# Side-chain changes in a minibinder against prefoldin subunit beta

The target is prefoldin subunit beta from Nitrososphaerota.

Target sequence: MSNQDVPPWLREQLERYEQLQQNLQSVLVQKQQIDLEIIEIGKALAELEKSTDDAKVYKSAGTVMVSSNKADVVKDLTESKDLSNTKLTVLGKQEERLKENIKEVQAKLDESMKRGAAGTNPQ

Starting binder sequence: ESEAARDAKVQALLIAAKTLRMPDKQAERVAKRAYRKYKKQGKLEDVTFKSFRKLFRKFRKILKAQA

Predicted complex (target, then binder):
Amino acid sequence: MSNQDVPPWLREQLERYEQLQQNLQSVLVQKQQIDLEIIEIGKALAELEKSTDDAKVYKSAGTVMVSSNKADVVKDLTESKDLSNTKLTVLGKQEERLKENIKEVQAKLDESMKRGAAGTNPQ
Amino acid sequence: ESEAARDAKVQALLIAAKTLRMPDKQAERVAKRAYRKYKKQGKLEDVTFKSFRKLFRKFRKILKAQA
Repeated sequence: MSNQDVPPWLREQLERYEQLQQNLQSVLVQKQQIDLEIIEIGKALAELEKSTDDAKVYKSAGTVMVSSNKADVVKDLTESKDLSNTKLTVLGKQEERLKENIKEVQAKLDESMKRGAAGTNPQ
Repeated sequence: ESEAARDAKVQALLIAAKTLRMPDKQAERVAKRAYRKYKKQGKLEDVTFKSFRKLFRKFRKILKAQA
């Protein structure tokens, strides 16, 4: 690793900022994926509501489709939807924590650049 | 001050640090490319290139004085 011209404290904070931004983007992508899953589950549940109780129903199990029944698939989909909503809640809390950490790093960088730009005592 | 304005300061500082050893013309091209990339990603809302470039030049000057 080559030497850098920037002070080590600045490099550390800039690297932390970049990492926090990457983590935030990952959380946002995960939330979008889960939102799409919830939409698809909702579509499936709406179609199952229209069917009879003895309708033939198939579900995906990895690379295969397996035979099932309406009651079991509705239960499985409802449980999947509940799990997905729980994941959104956890990701939402993580998103808020990441945004707070980003603001903290931004404030540190802004204060440091104000002191450097002013050319006066760092108080 | 908006979130976009705070982000612009940090992004300008990042680019200033990354271009510190570059000739001024090359550094300006990198800053313009970075600004375009961030705008395309939906970042830096309501931040003009002119204001971003001003921050970039200010920070690069400060960093050079510290080297």

However plausible they look, the structures and binding effects described here are computed predictions, not measurements.

## Ile62→Trp

The Ile62→Trp variant's predicted binding underperforms the running best, which at this point is the starting design. The change puts a much larger side chain into the binder's third helix. Neither version can be placed reliably on the target, so contacts cannot explain the loss, and isoleucine stays.

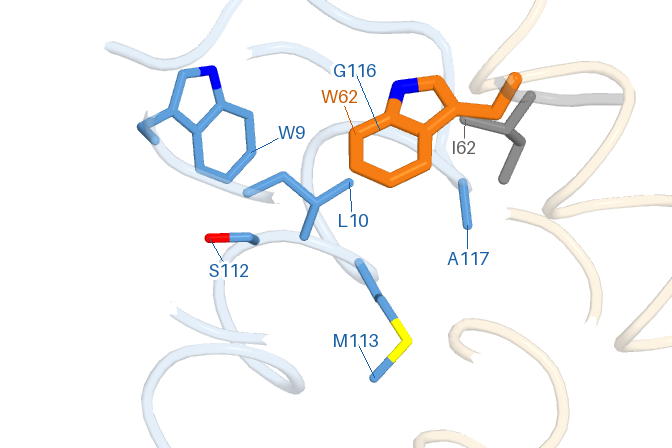
Close-up of Ile62→Trp, with the old side chain in gray, the new one in orange and target residues, including Trp9, Leu10 and Met113, in blue. Only one of the repeated predictions is pictured each time, with dashes for its possible hydrogen bonds; some don't hold up in repeat predictions, and the text doesn't count them.

## Leu14→Trp

Leu14→Trp vs. the running best in predicted binding: advantage to the running best. An aliphatic side chain in the binder's first helix becomes a bulky aromatic one. The binding geometry is uncertain both before and after, which leaves the cause open.

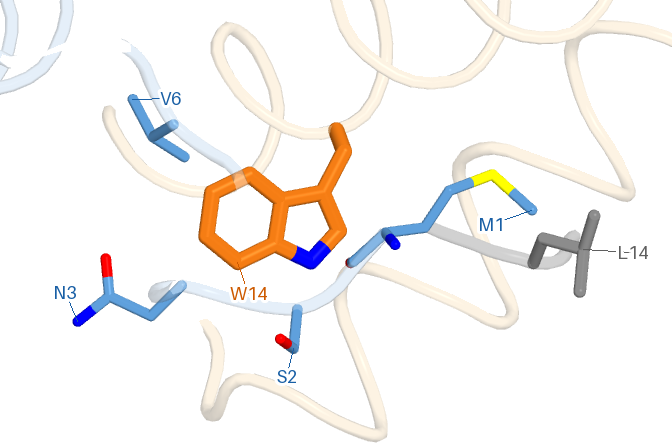
Leu14→Trp near target Met1, Ser2, Asn3 and Val6, with the old binder overlaid on the new pose.

## Lys58→Trp

The thing to know about Lys58→Trp is that it is predicted to weaken the interaction with the target. The binder's third helix trades a positive charge for a large ring system. Neither residue has dependable contacts to interpret, and the change is dropped.

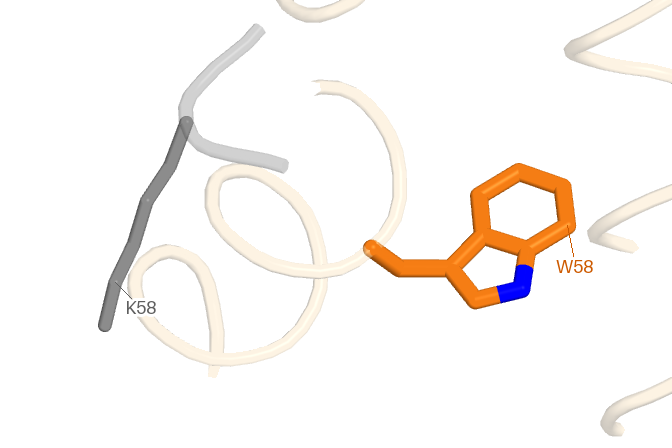
Lys58→Trp, with the old binder overlaid on the new pose and no target residue near enough to draw.

## Val10→Phe

In modelled binding, the Val10→Phe variant underperforms the running best. Phenylalanine may be too large for this position in the binder's first helix, but that is a guess from size, since neither design settles into a clear arrangement with the target.

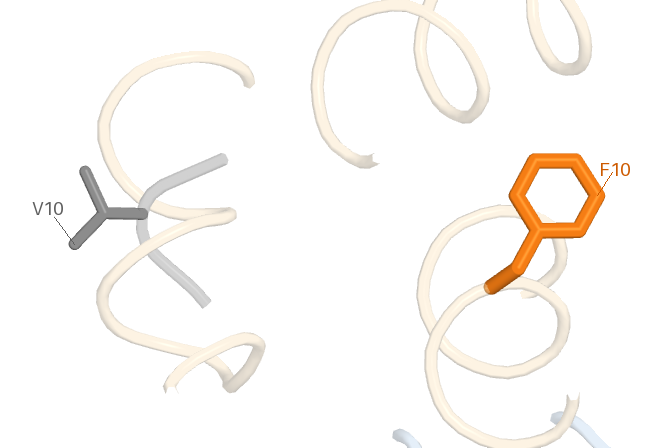
Val10→Phe, with the old binder superimposed on the new pose and no target residue within drawing range.

## Glu3→Lys

Glu3→Lys vs. the running best in computed binding: a tie. The change reverses a charge near the start of the binder's first helix. The glutamate cannot be located reliably against the target, and the lysine finds no lasting partner there. Glutamate is retained.

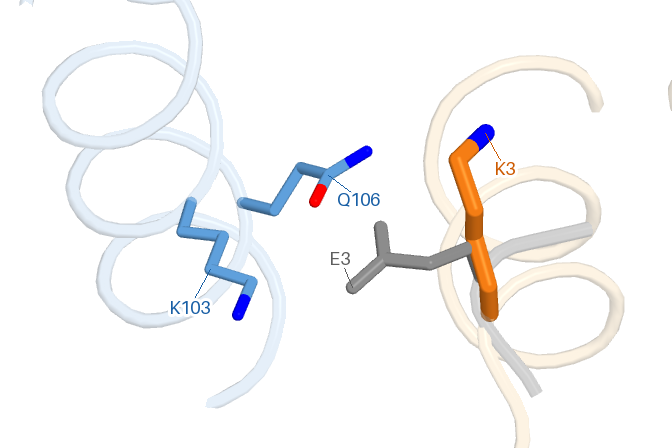
Glu3→Lys with target Lys103 and Gln106.

## Leu13→Glu

Leu13→Glu is expected to leave the interaction with the target much as it is. A hydrophobic residue in the binder's first helix becomes acidic, but with both complexes poorly defined, the tie says little about what this position prefers. The starting design remains the running best.

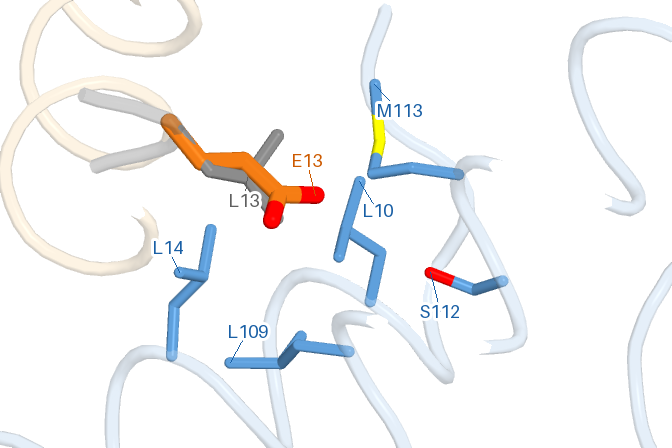
Leu13→Glu with target residues including Leu10, Leu14, Leu109 and Met113.

## Ile62→Val

The Ile62→Val variant's predicted binding outperforms the running best. Whereas the isoleucine version has no trustworthy placement, this candidate does, with Val62 in the binder's third helix resting against target Met113.

Valine keeps isoleucine's branched, hydrophobic character with one carbon fewer. Together with the loss for tryptophan, this suggests that a compact side chain fits best beside the methionine. Val62 is carried forward.

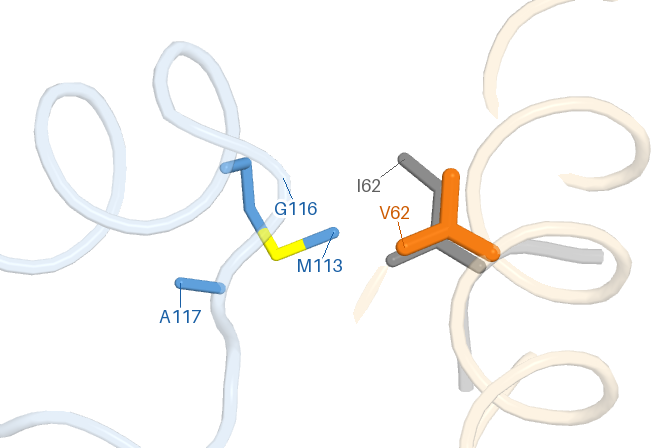
Ile62→Val with target Met113, Gly116 and Ala117.

## Arg6→Gln

Arg6→Gln vs. the running best in predicted binding: a large advantage to the running best. Arg6, in the binder's first helix, lies against target Gln106 and hydrogen-bonds to it, although it also sits near the like charge of target Lys103.

Glutamine removes that possible repulsion, yet the complex loses its definition. Arginine's reach and hydrogen-bond donors seem to be worth more than the nearby charge costs.

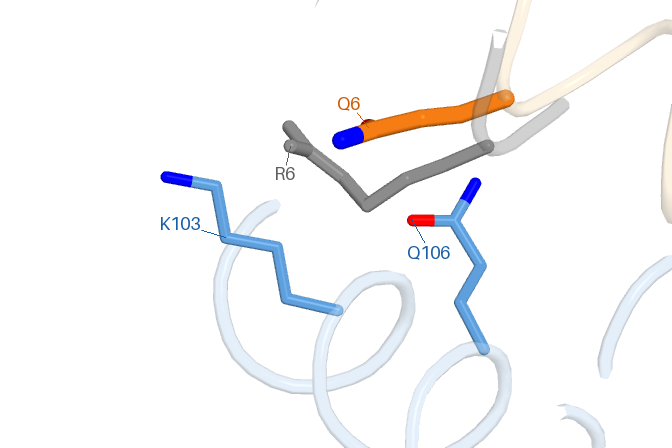
Arg6→Gln with target Lys103 and Gln106.

## Arg6→Phe

The thing to know about Arg6→Phe is that it greatly weakens the modelled interaction. Phenylalanine offers a surface for packing but cannot replace arginine's hydrogen bond to target Gln106, and no clear binding mode remains. With both a polar and an aromatic replacement faring badly, the position appears to favor a long hydrogen-bond donor. The binder keeps Arg6.

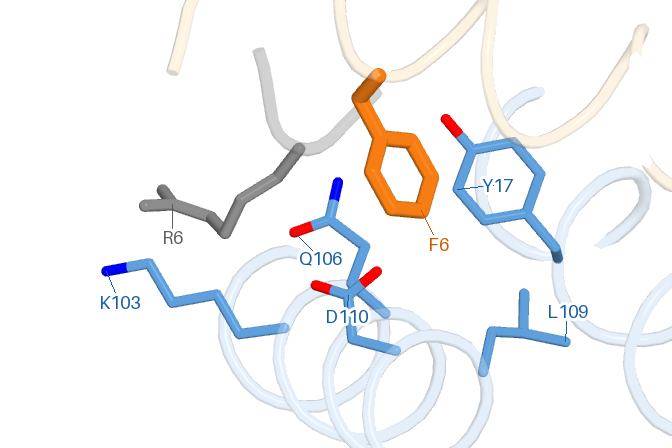
Arg6→Phe with target Tyr17, Lys103, Gln106, Leu109 and Asp110.

## Val10→Glu

The Val10→Glu variant underperforms the running best in computed binding. Binder Val10 nestles among target Tyr17, Gln106 and Leu109, while the glutamate version cannot be positioned with confidence. A longer, charged side chain probably pays to shed water in this partly hydrophobic spot, and none of those three neighbors offers an opposite charge.

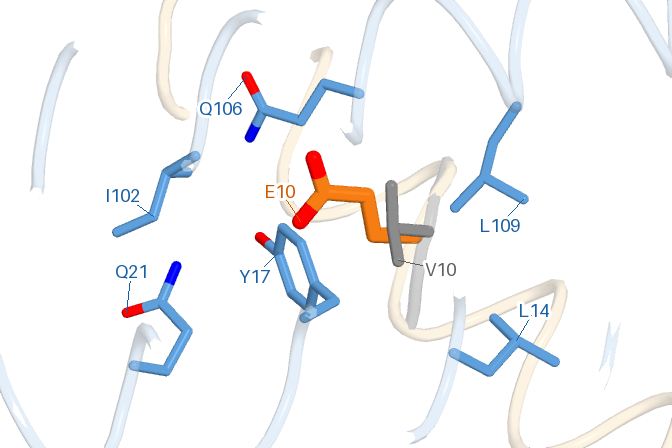
Val10→Glu overlaid on the earlier design's pose, with target residues including Tyr17, Gln21, Gln106 and Leu109.

## Lys9→Asn

Set Lys9→Asn against the running best, and the predicted binding advantage goes to the running best. Lys9, in the binder's first helix, forms a salt bridge with target Asp110. Asparagine is shorter and neutral, and with it the binder's placement becomes uncertain. Loss of the charge pair is the likely cause.

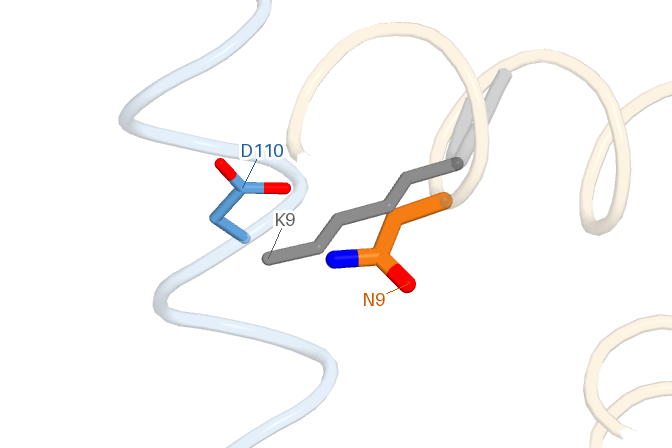
Lys9→Asn with target Asp110.

## Leu63→Met

Leu63→Met is predicted to weaken the interaction with the target. Leu63, in the binder's third helix, only grazes target Val6 and Leu10, yet the more flexible methionine leaves the complex unresolved. Such light contacts do not readily explain the loss. Leucine stays.

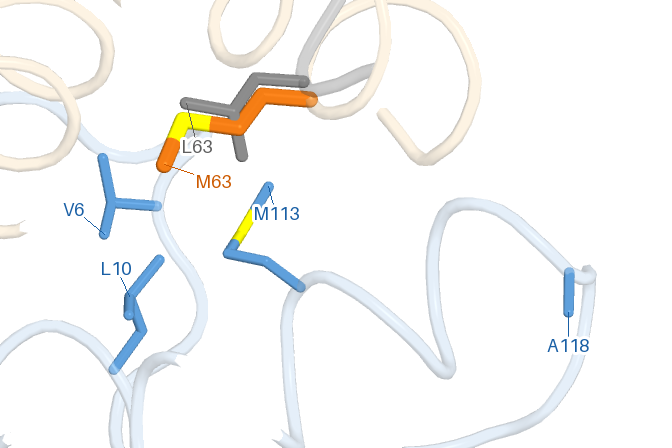
Leu63→Met with target Val6, Leu10, Met113 and Ala118.

## Ala17→Leu

The Ala17→Leu variant's modelled binding falls far short of the running best. Ala17, late in the binder's first helix, brushes target Asn3, Val6 and Leu14. With leucine there, the binder has no convincing position on the target. One reading is that leucine reaches too far for the available space.

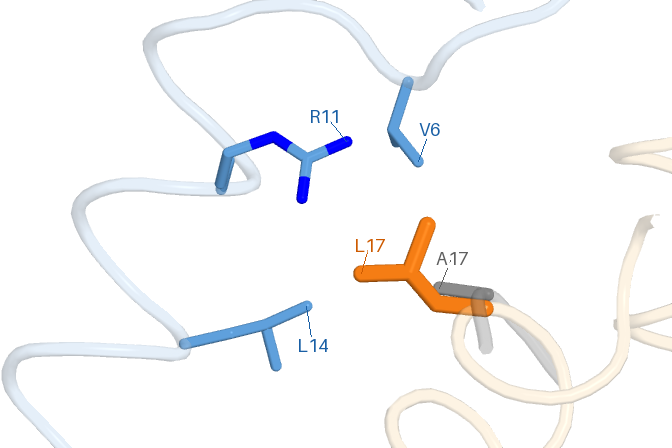
Ala17→Leu with target Val6, Arg11 and Leu14.

## Val10→Thr

Val10→Thr vs. the running best in predicted binding: a large advantage to the variant. Like valine, binder Thr10 sits against target Tyr17 and Gln106. It gives up the packing with target Leu109 and adds a hydrogen bond to Gln106. Threonine is close to valine in shape, so it plausibly supplies a polar partner without the bulk of phenylalanine or the charge of glutamate.

Contacts also shift elsewhere and may share in the gain. Binder Arg6 now leans on target Lys103, binder Asp7 switches its hydrogen bond from target Tyr17 to Gln106, and binder Lys18 forms a salt bridge with target Glu18. Thr10 joins Val62 in the running best.

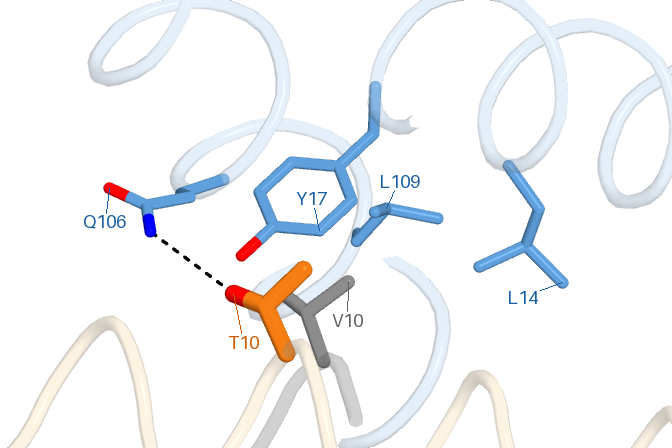
Val10→Thr with target Leu14, Tyr17, Gln106 and Leu109.

## Ala17→Val

The thing to know about Ala17→Val is that it leaves the predicted interaction about as strong as before. Alanine's glancing contacts with target Asn3, Val6 and Leu14 become fuller packing, which extends to target Met1, but the added contact brings no clear benefit.

Valine's shorter reach may be why it is tolerated where leucine is not, although the two candidates also differ at binder position 10. Alanine is retained.

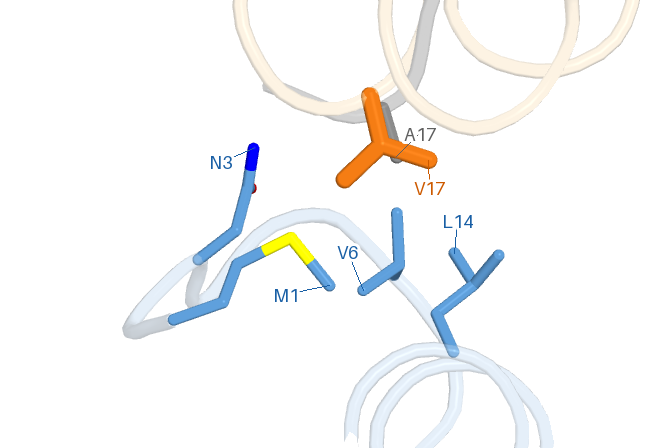
Ala17→Val with target Met1, Asn3, Val6 and Leu14.

## Gln11→Asp

The Gln11→Asp variant's computed binding outperforms the running best by a wide margin. Gln11, in the binder's first helix, hardly meets target Tyr17, whereas Asp11 lies against it and forms a hydrogen bond. A carboxylate is a good acceptor for a tyrosine hydroxyl, and the shorter side chain may hold it in place more readily.

Binder Glu3 also gains a salt bridge with target Lys99, binder Arg6 a backbone hydrogen bond with target Gln106, and binder Asp7 a hydrogen bond to target Gln21. This suggests that the whole stretch of helix seats better. Asp11 is carried forward.

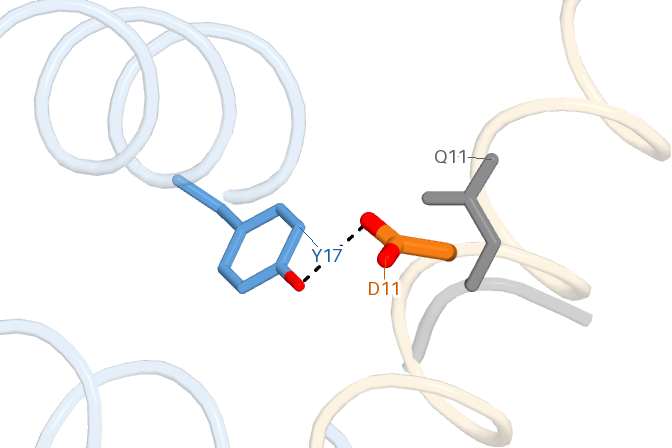
Gln11→Asp with target Tyr17.

## Ala67→Ile

Ala67→Ile vs. the running best in expected binding: a tie. At the binder's C-terminus, alanine skims target Asp5, and isoleucine makes closer contact with it. A hydrophobic group against a charged loop residue probably offers little, especially at a chain end. The change is not kept.

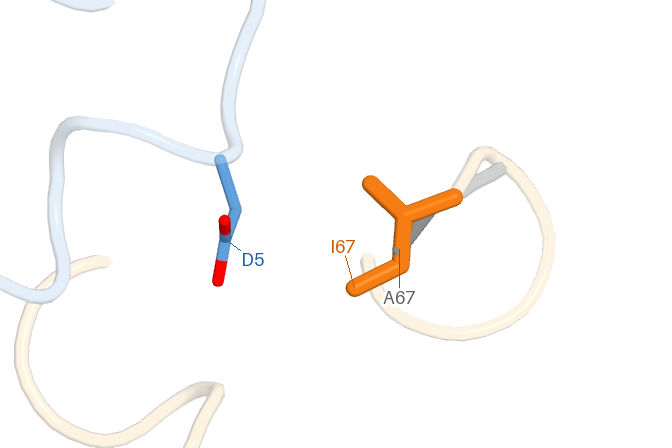
Ala67→Ile with target Asp5.

## Val10→Thr/Gln11→Asp/Ile62→Val

The best design overall carries Val10→Thr/Gln11→Asp/Ile62→Val. Its predicted binding is far better than that of the starting design, and its interface is modelled with confidence.

Final binder sequence: ESEAARDAKTDALLIAAKTLRMPDKQAERVAKRAYRKYKKQGKLEDVTFKSFRKLFRKFRKVLKAQA

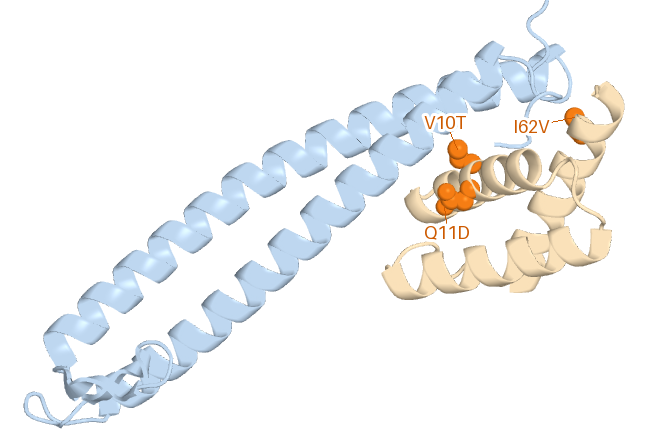
The whole final complex, with the target in pale blue, the binder in pale orange and the side chains of Val10→Thr/Gln11→Asp/Ile62→Val as orange spheres.

## What this target wants from a binder

The predictions favor an interface carried mainly by the binder's first helix, with a polar center facing target Tyr17 and Gln106. That center calls for a small hydroxyl-bearing residue at position 10, a short acceptor at 11 and arginine at 6, while binder Asp7 hydrogen-bonds to target Gln21 and Gln106. Alongside, binder Leu13 covers target Leu14 and Leu109, and binder Leu14 meets target Leu14, Tyr17 and Glu18.

Complementary charges flank this region, with binder Glu3, Lys9, Lys18 and Arg21 pairing with target Lys99, Asp110, Glu18 and Asp5, respectively. In the binder's third helix, Phe59 and a compact Val62 give target Met113 hydrophobic partners, and Gln66 reaches the backbone of target Gly116.

The predictions disfavor large aromatics at binder positions 10, 14, 58 and 62, glutamate at 10, leucine at 17, methionine at 63, and the replacements tried for Arg6 and Lys9. Extra packing from valine at 17 or isoleucine at 67 earns no clear advantage. The modelled gains come from side chains of similar or smaller size whose chemistry matches the neighboring target residues.